# Antibody substitutions against a bacterial DUF5615 protein

An arginine projecting from a helix was the most distinctive feature of this site on a bacterial DUF5615 domain-containing protein. The starting antibody Fv met it with a glutamate and a cluster of aromatic rings. All structures here were modelled, and every binding effect is a prediction rather than a measurement.

Target: MKILLDMNLSPSWVSTLRDGGHQATHWSSVGDASAPDTEIMQWARDHEHVVFTHDLDYGALLYATNASAPSVIQIRGEELRPQFIGDLVMSAIRKASVDLLAGALVTIDPHKMRISTLPLGRKG

Starting Fv: VH: QVELVQSGAEVKKPGESLKISCKGSGYTSTPKPIGWVRQAPGKGLEWMGEIYLNSGLTEYSPSFQGQVTISADKSISTAYLQWSSLKASDTAMYYCARFDFKINAYHYWGQGTLVTVSS VL: DIALTQPASVSGSPGQSITISCTGTSSDVRYFDYVSWYQQHPGKAPKLMIYEDSKRPSGVSNRFSGSKSGNTASLTISGLQAEDEADYYCSSVGDSESYAVFGGGTKLTVL

Here is the predicted structure of the unmutated complex.
Amino acid sequence: MKILLDMNLSPSWVSTLRDGGHQATHWSSVGDASAPDTEIMQWARDHEHVVFTHDLDYGALLYATNASAPSVIQIRGEELRPQFIGDLVMSAIRKASVDLLAGALVTIDPHKMRISTLPLGRKG
Amino acid sequence: QVELVQSGAEVKKPGESLKISCKGSGYTSTPKPIGWVRQAPGKGLEWMGEIYLNSGLTEYSPSFQGQVTISADKSISTAYLQWSSLKASDTAMYYCARFDFKINAYHYWGQGTLVTVSS
Amino acid sequence: DIALTQPASVSGSPGQSITISCTGTSSDVRYFDYVSWYQQHPGKAPKLMIYEDSKRPSGVSNRFSGSKSGNTASLTISGLQAEDEADYYCSSVGDSESYAVFGGGTKLTVL
């Protein structure tokens, strides 16, 4: 799976995701560190990447634009380092892989995962 | 080389507890789930569940949820499969296997642990 | 739930080719993906022969080939040899309820 990490996650996630068999790219190697979320999402859409983020604004943007892409993996919680939550994230990606390839918002917290099919609007 | 070494064969009576082990060569911080697979005598392979050694994160097949406990001790790179009360129907060969995300398959298998439960 | 159906047995003579089928029962073929094949000799652990539908691990003979079309995967063994006599299991990376599903297995007899 092609995964784009936004600026709010450590670049150390790249090696963790690559060890998990994914193609991983951190936004800091792609574009401006101050790029708006809409620019990051458009790049991900154009290059068929799933966005991996801690930022709740991606879900809101998907809802507001009624978008079918990009898929977004959204982590919720205080701990964001791959040595602590890498297993949780890898398990979640594997569990949701079909949905993520088809278009989904996947929200992950320490106790559960939620999958919402895109577009997020009523009767997509 | 990656090797998975399982504990030896067990002969038990119904109602007894049991904990079997699967020790991997070399501990790493990389996510590498260990799966448990059952094979009843003359029957096929059944996926029971898996565990990530680092975090202890577990997943169970619906068929085995509540029937067994999967656990780990990451300090010795070891996964465990445990029964609180064995049944005669638990008689089977039990394999551990390491899932490799780069190939999406179980590449490395333990030698198996035969568990016999009889009166 | 997803189940994988295999024939109970197949047979062939030395030098022939045989094919073992594996059919997913889900109507959604997206959950029949990353098919792998395992060979198991009596009393031995399973050995990975094919991964990701058609790829061979290092050390596996090119006599073993895999393919997938729709909800059916196939393992083909060409140039059949006596040591190919074993049980063969297909496996798929499962759905949201299970990470792996195995077929019921196929006993290959070499006559």

With each chain numbered sequentially, that arginine was target Arg94. Around it lay Asp87, Met90, Ser91, Lys95 and Val98, with Asp19 and Gly20 on another helix. Below, antibody residues are marked heavy or light, and unmarked residues belong to the target. Each variant was compared with the template, the best design up to that point, initially the starting Fv. Substitutions came in pairs, so each outcome belongs to the pair.

## Heavy E50W/L57T

Predicted binding strength for heavy E50W/L57T was far lower than for the template. Heavy Glu50 had formed a salt bridge with Arg94, and heavy Leu57 had rested against Asp87. The variant could not be placed reliably, but tryptophan cannot replace that charge, and threonine offers less nonpolar surface than leucine.

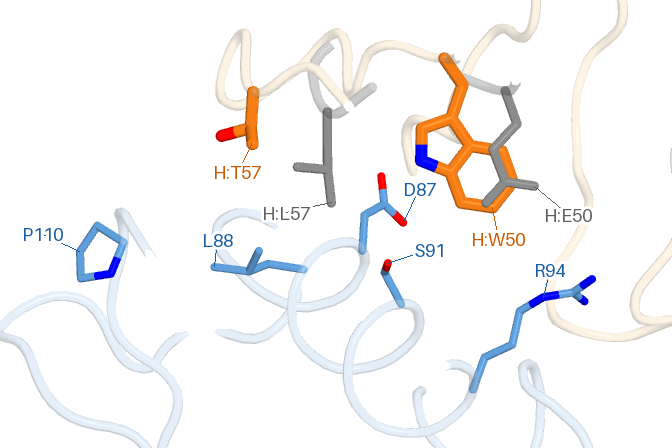
Heavy E50W/L57T near Asp87, Leu88, Ser91 and Arg94, with old side chains gray, new ones orange and target residues blue. Only one of the repeated predictions is pictured each time, with dashes for its possible hydrogen bonds; the text counts only contacts that most of the models share.

## Heavy E59D/F101Y

Next to the template, heavy E59D/F101Y was predicted to bind worse. Heavy Glu59 had paired with Lys95, while heavy Phe101 lay against Gly20, Met90 and Arg94. The new arrangement was uncertain. Aspartate may have been too short to reach the lysine, or the tyrosine hydroxyl awkward to bury.

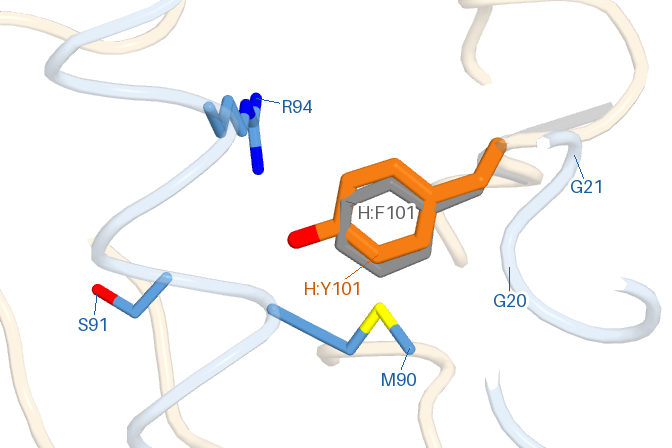
Heavy F101Y beside target Gly20, Met90 and Arg94.

## Heavy T30N/L57V

In the modelling, heavy T30N/L57V strongly disfavored complex formation relative to the template. Heavy Thr30 had touched Asp19, and heavy Leu57 had touched Asp87. No dependable pose emerged. This was another loss involving a shorter side chain at heavy 57, suggesting that leucine's reach mattered, though the asparagine could also have contributed.

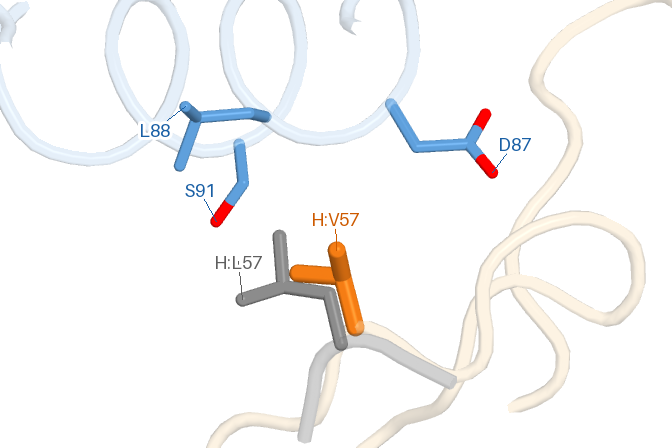
Heavy L57V beside target Asp87, Leu88 and Ser91.

## Heavy T30R/Y106E

Carrying heavy T30R/Y106E, the Fv was expected to be a weaker binder than the template. Heavy Thr30 had sat against Asp19, and heavy Tyr106 had only grazed Arg94. Both new charges looked complementary to those neighbors, yet the variant had no trustworthy pose, and the old contacts did not explain the decline.

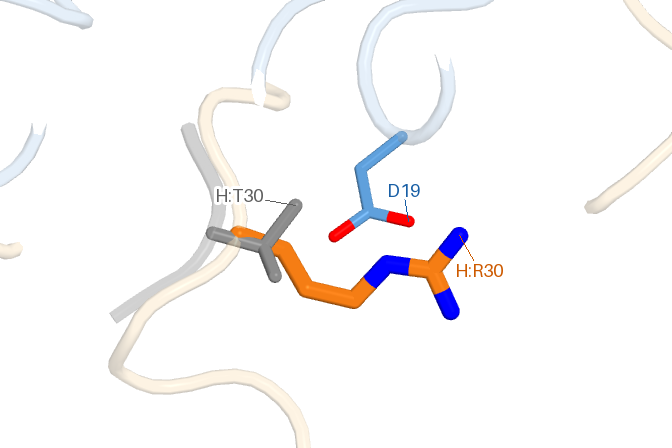
Heavy T30R beside target Asp19.

## Heavy Y52R/light Y31N

Computed binding strength for heavy Y52R/light Y31N fell far below the template's. Heavy Tyr52 had covered Asp87 and Ser91, and light Tyr31 had leaned on Val98. The new contacts could not be assigned, but removing both rings plausibly cost more packing than an arginine near Asp87 could repay.

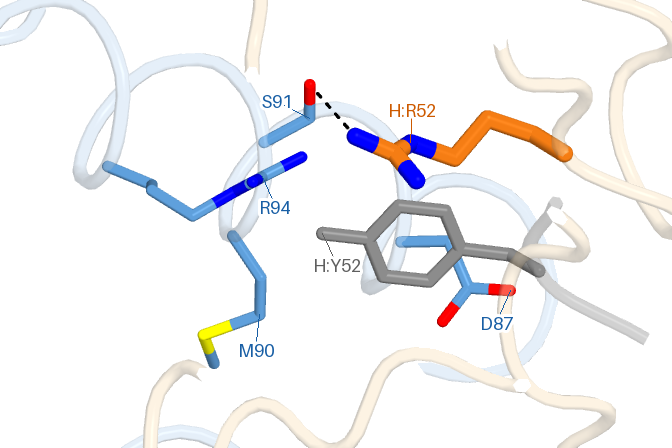
Heavy Y52R among target Asp87, Met90, Ser91 and Arg94.

## Heavy E59H/light R30M

Compared with the template, heavy E59H/light R30M was predicted to bind much worse. Heavy Glu59 had supplied the salt bridge to Lys95, and light Arg30 had lain against Val98. Losing the negative charge was a reasonable suspect, although the variant's geometry was too uncertain to check.

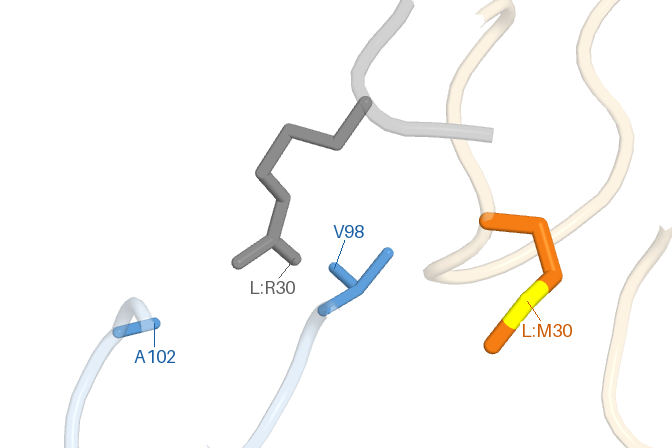
Light R30M near target Val98 and Ala102, with the variant laid onto the template's pose.

## Heavy P33Q/E50I

Relative to the template, heavy P33Q/E50I sharply disfavored the modelled complex. Heavy Pro33 had just brushed Arg94, the salt-bridge partner of heavy Glu50. There was no reliable placement to inspect. Isoleucine, like tryptophan earlier, removed the carboxylate at heavy 50, consistent with Arg94 needing a countercharge there.

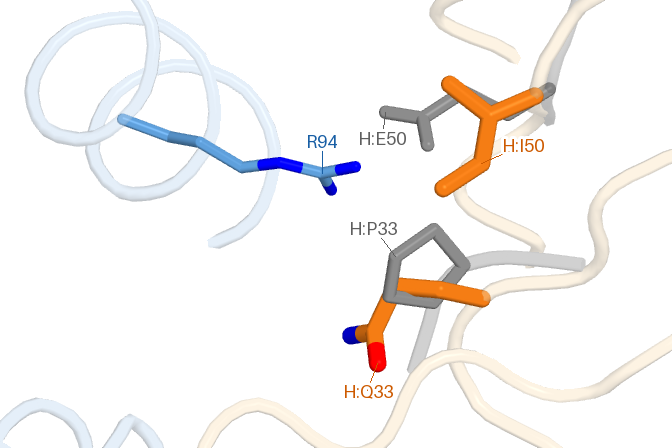
Heavy P33Q/E50I around target Arg94, superimposed on the template's pose.

## Heavy F99W/light D33R

With heavy F99W/light D33R, the Fv was expected to be a far stronger binder, and it became the template. In the third heavy-chain binding loop, heavy Trp99 lay against Arg94 as the phenylalanine had. Light Asp33 had made no steady contact, whereas light Arg33 hydrogen-bonded to Ser97 and packed against Val98. Elsewhere, heavy Pro31 lost touch with Asp87.

An indole offers arginine a broader, more electron-rich face than a phenyl ring does, and the long light-chain arginine apparently spanned a gap that aspartate could not. Either or both could account for the gain.

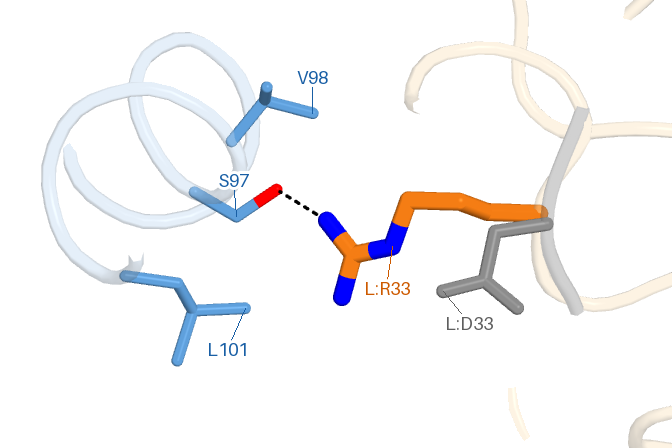
Light D33R beside target Ser97, Val98 and Leu101.

## Heavy E59Y/W99E

Predicted binding strength for heavy E59Y/W99E was far lower than for the new template. The pair removed both the acid facing Lys95 and the ring against Arg94, and gave no convincing pose. Glutamate might seem a natural partner for arginine, but heavy Glu50 already filled that role, and heavy 99 probably served better as an aromatic wall.

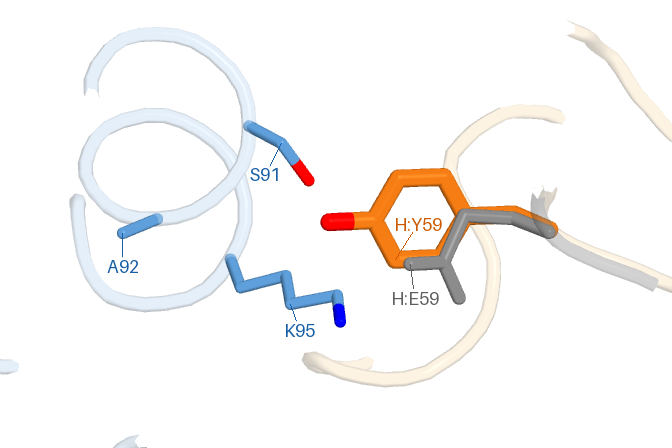
Heavy E59Y near target Ser91, Ala92 and Lys95, overlaid on the template's pose.

## Heavy S55Y/light R30K

Next to the template, heavy S55Y/light R30K was computed to bind far worse. Heavy Ser55 had hydrogen-bonded to Asp87 through both backbone and side chain. Tyrosine kept the backbone bond and the packing, and also reached Leu88, but lost the side-chain bond. Light Lys30 still touched Val98, as arginine had, so the missing serine bond seemed the likelier cause.

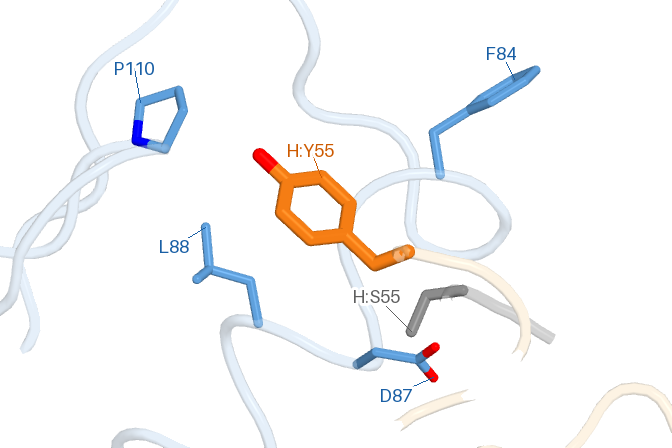
Heavy S55Y among target Phe84, Asp87, Leu88 and Pro110.

## Heavy P31I/light Y99G

Heavy P31I/light Y99G was predicted to favor complex formation relative to the template, and both substitutions were carried forward. Heavy Ile31 kept proline's contact with Met90 and added Asp19, which heavy Thr30 no longer touched. Light Tyr99 had hydrogen-bonded to Ser91 and lain against Arg94 and Lys95, whereas glycine scarcely reached Arg94.

New hydrogen bonds appeared elsewhere: heavy Asn54 to the Gln83 backbone, heavy Glu59 to Ser91, and light Arg33 to the Arg94 backbone. Removing the bulky tyrosine may have let the loops settle, or isoleucine's packing may have outweighed its loss.

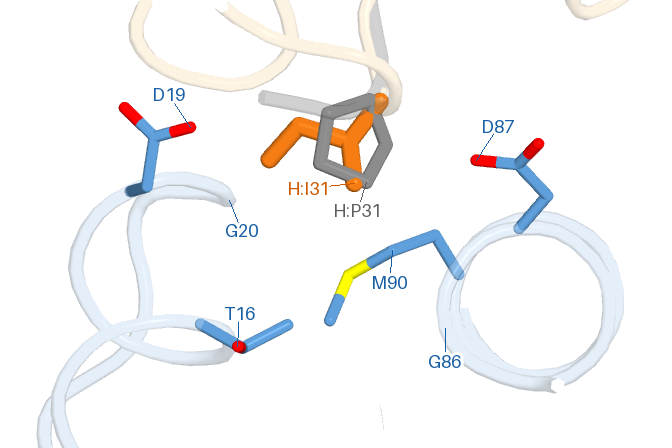
Heavy P31I near target Asp19, Gly20, Asp87 and Met90.

## Heavy Y52H/light R30M

Carrying heavy Y52H/light R30M, the Fv was expected to be a much weaker binder than the template. Heavy His52 kept the contact with Asp87 but lost Ser91. Light Met30 gave up Val98, as did light Tyr31, though light Phe32 now met it. Light Arg33 also lost its hydrogen bonds to Arg94 and Ser97, suggesting a disturbance along that whole light-chain loop.

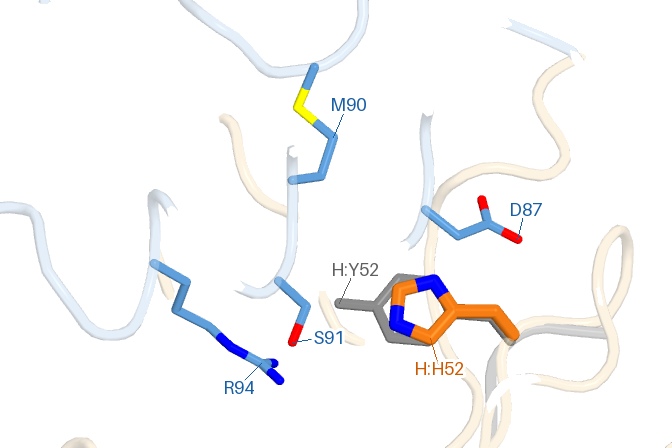
Heavy Y52H beside target Asp87, Met90, Ser91 and Arg94.

## Heavy Y52F/light D95N

Computed binding strength for heavy Y52F/light D95N was higher than for the template, which it replaced. Heavy Phe52 covered Asp87 and Ser91 as tyrosine had, so the hydroxyl appeared dispensable, and heavy Leu57 gained contact with Leu88. Light Asn95 grazed target Lys95, where aspartate had made no steady contact. These small differences did not clearly explain the gain.

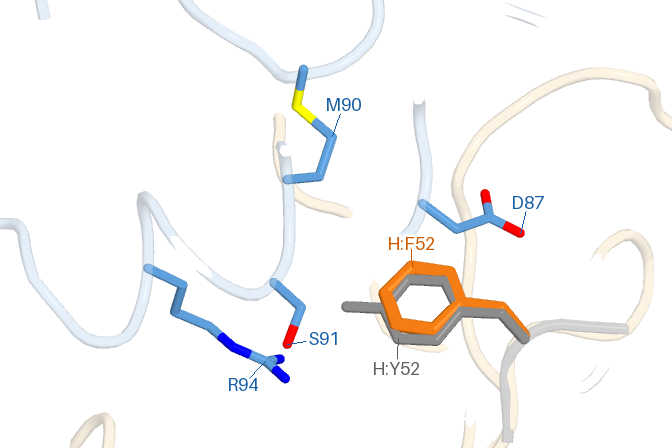
Heavy Y52F beside target Asp87, Met90, Ser91 and Arg94.

## Light R33N/G99L

Relative to the template, light R33N/G99L strongly disfavored the predicted complex. Light Asn33 lost arginine's hydrogen bonds to Ser97 and the Arg94 backbone, and hardly reached Val98. Unlike glycine, light Leu99 packed against Arg94 and Lys95, and its backbone hydrogen-bonded to Arg94.

Heavy Lys102 picked up Gly21, but heavy Leu57 left Leu88 and light Val93 left Arg94. The new contacts apparently could not make up for arginine's reach, or the leucine itself unsettled the fit.

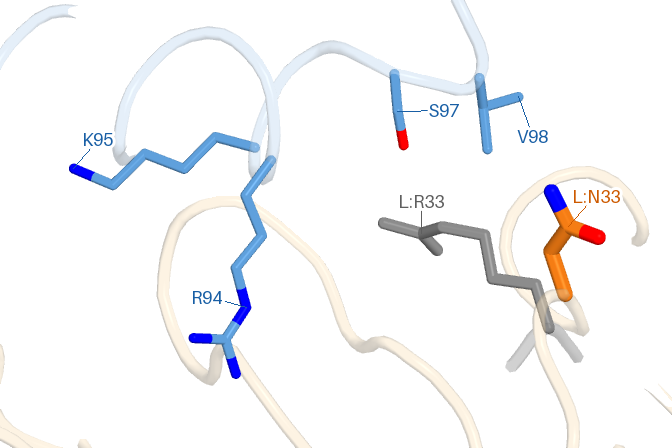
Light R33N near target Arg94, Lys95, Ser97 and Val98.

## Heavy P31I/Y52F/F99W with light D33R/D95N/Y99G

The best design combined these six substitutions and was predicted to bind far better than the starting Fv, with a confidently modelled interface.

Final Fv: VH: QVELVQSGAEVKKPGESLKISCKGSGYTSTIKPIGWVRQAPGKGLEWMGEIFLNSGLTEYSPSFQGQVTISADKSISTAYLQWSSLKASDTAMYYCARWDFKINAYHYWGQGTLVTVSS VL: DIALTQPASVSGSPGQSITISCTGTSSDVRYFRYVSWYQQHPGKAPKLMIYEDSKRPSGVSNRFSGSKSGNTASLTISGLQAEDEADYYCSSVGNSESGAVFGGGTKLTVL

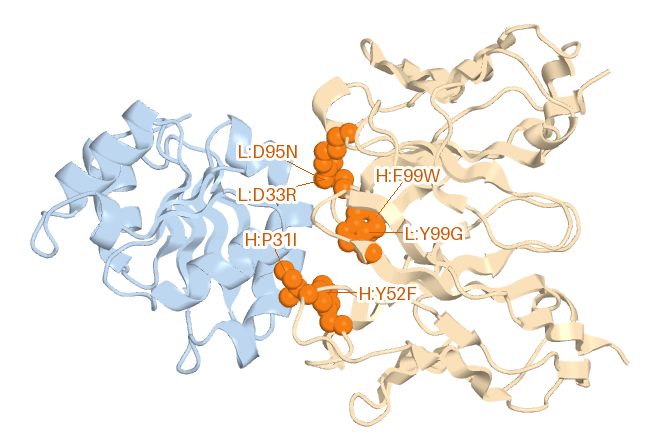
The whole final complex, with the target pale blue, the Fv pale orange and side chains that differ from the start as orange spheres.

The predictions favored surrounding Arg94 with glutamate at heavy 50, tryptophan at heavy 99 and phenylalanine at heavy 101, while glutamate at heavy 59 paired with Lys95. Around Asp87 they favored a small hydrogen-bonding serine at heavy 55, a full-length leucine at heavy 57 and a nonpolar ring at heavy 52. Isoleucine at heavy 31 suited Asp19 and Met90. On the light chain, Arg30, Tyr31 and Arg33 covered target Val98, with the last also reaching Ser97, and light 99 needed no side chain.

Within the limits of paired substitutions, the predictions argued against removing either salt bridge, shortening heavy 57 or light 33, enlarging heavy 55, replacing light Arg30, or trading the rings at heavy 52, heavy 99 and light 31 for polar or charged side chains.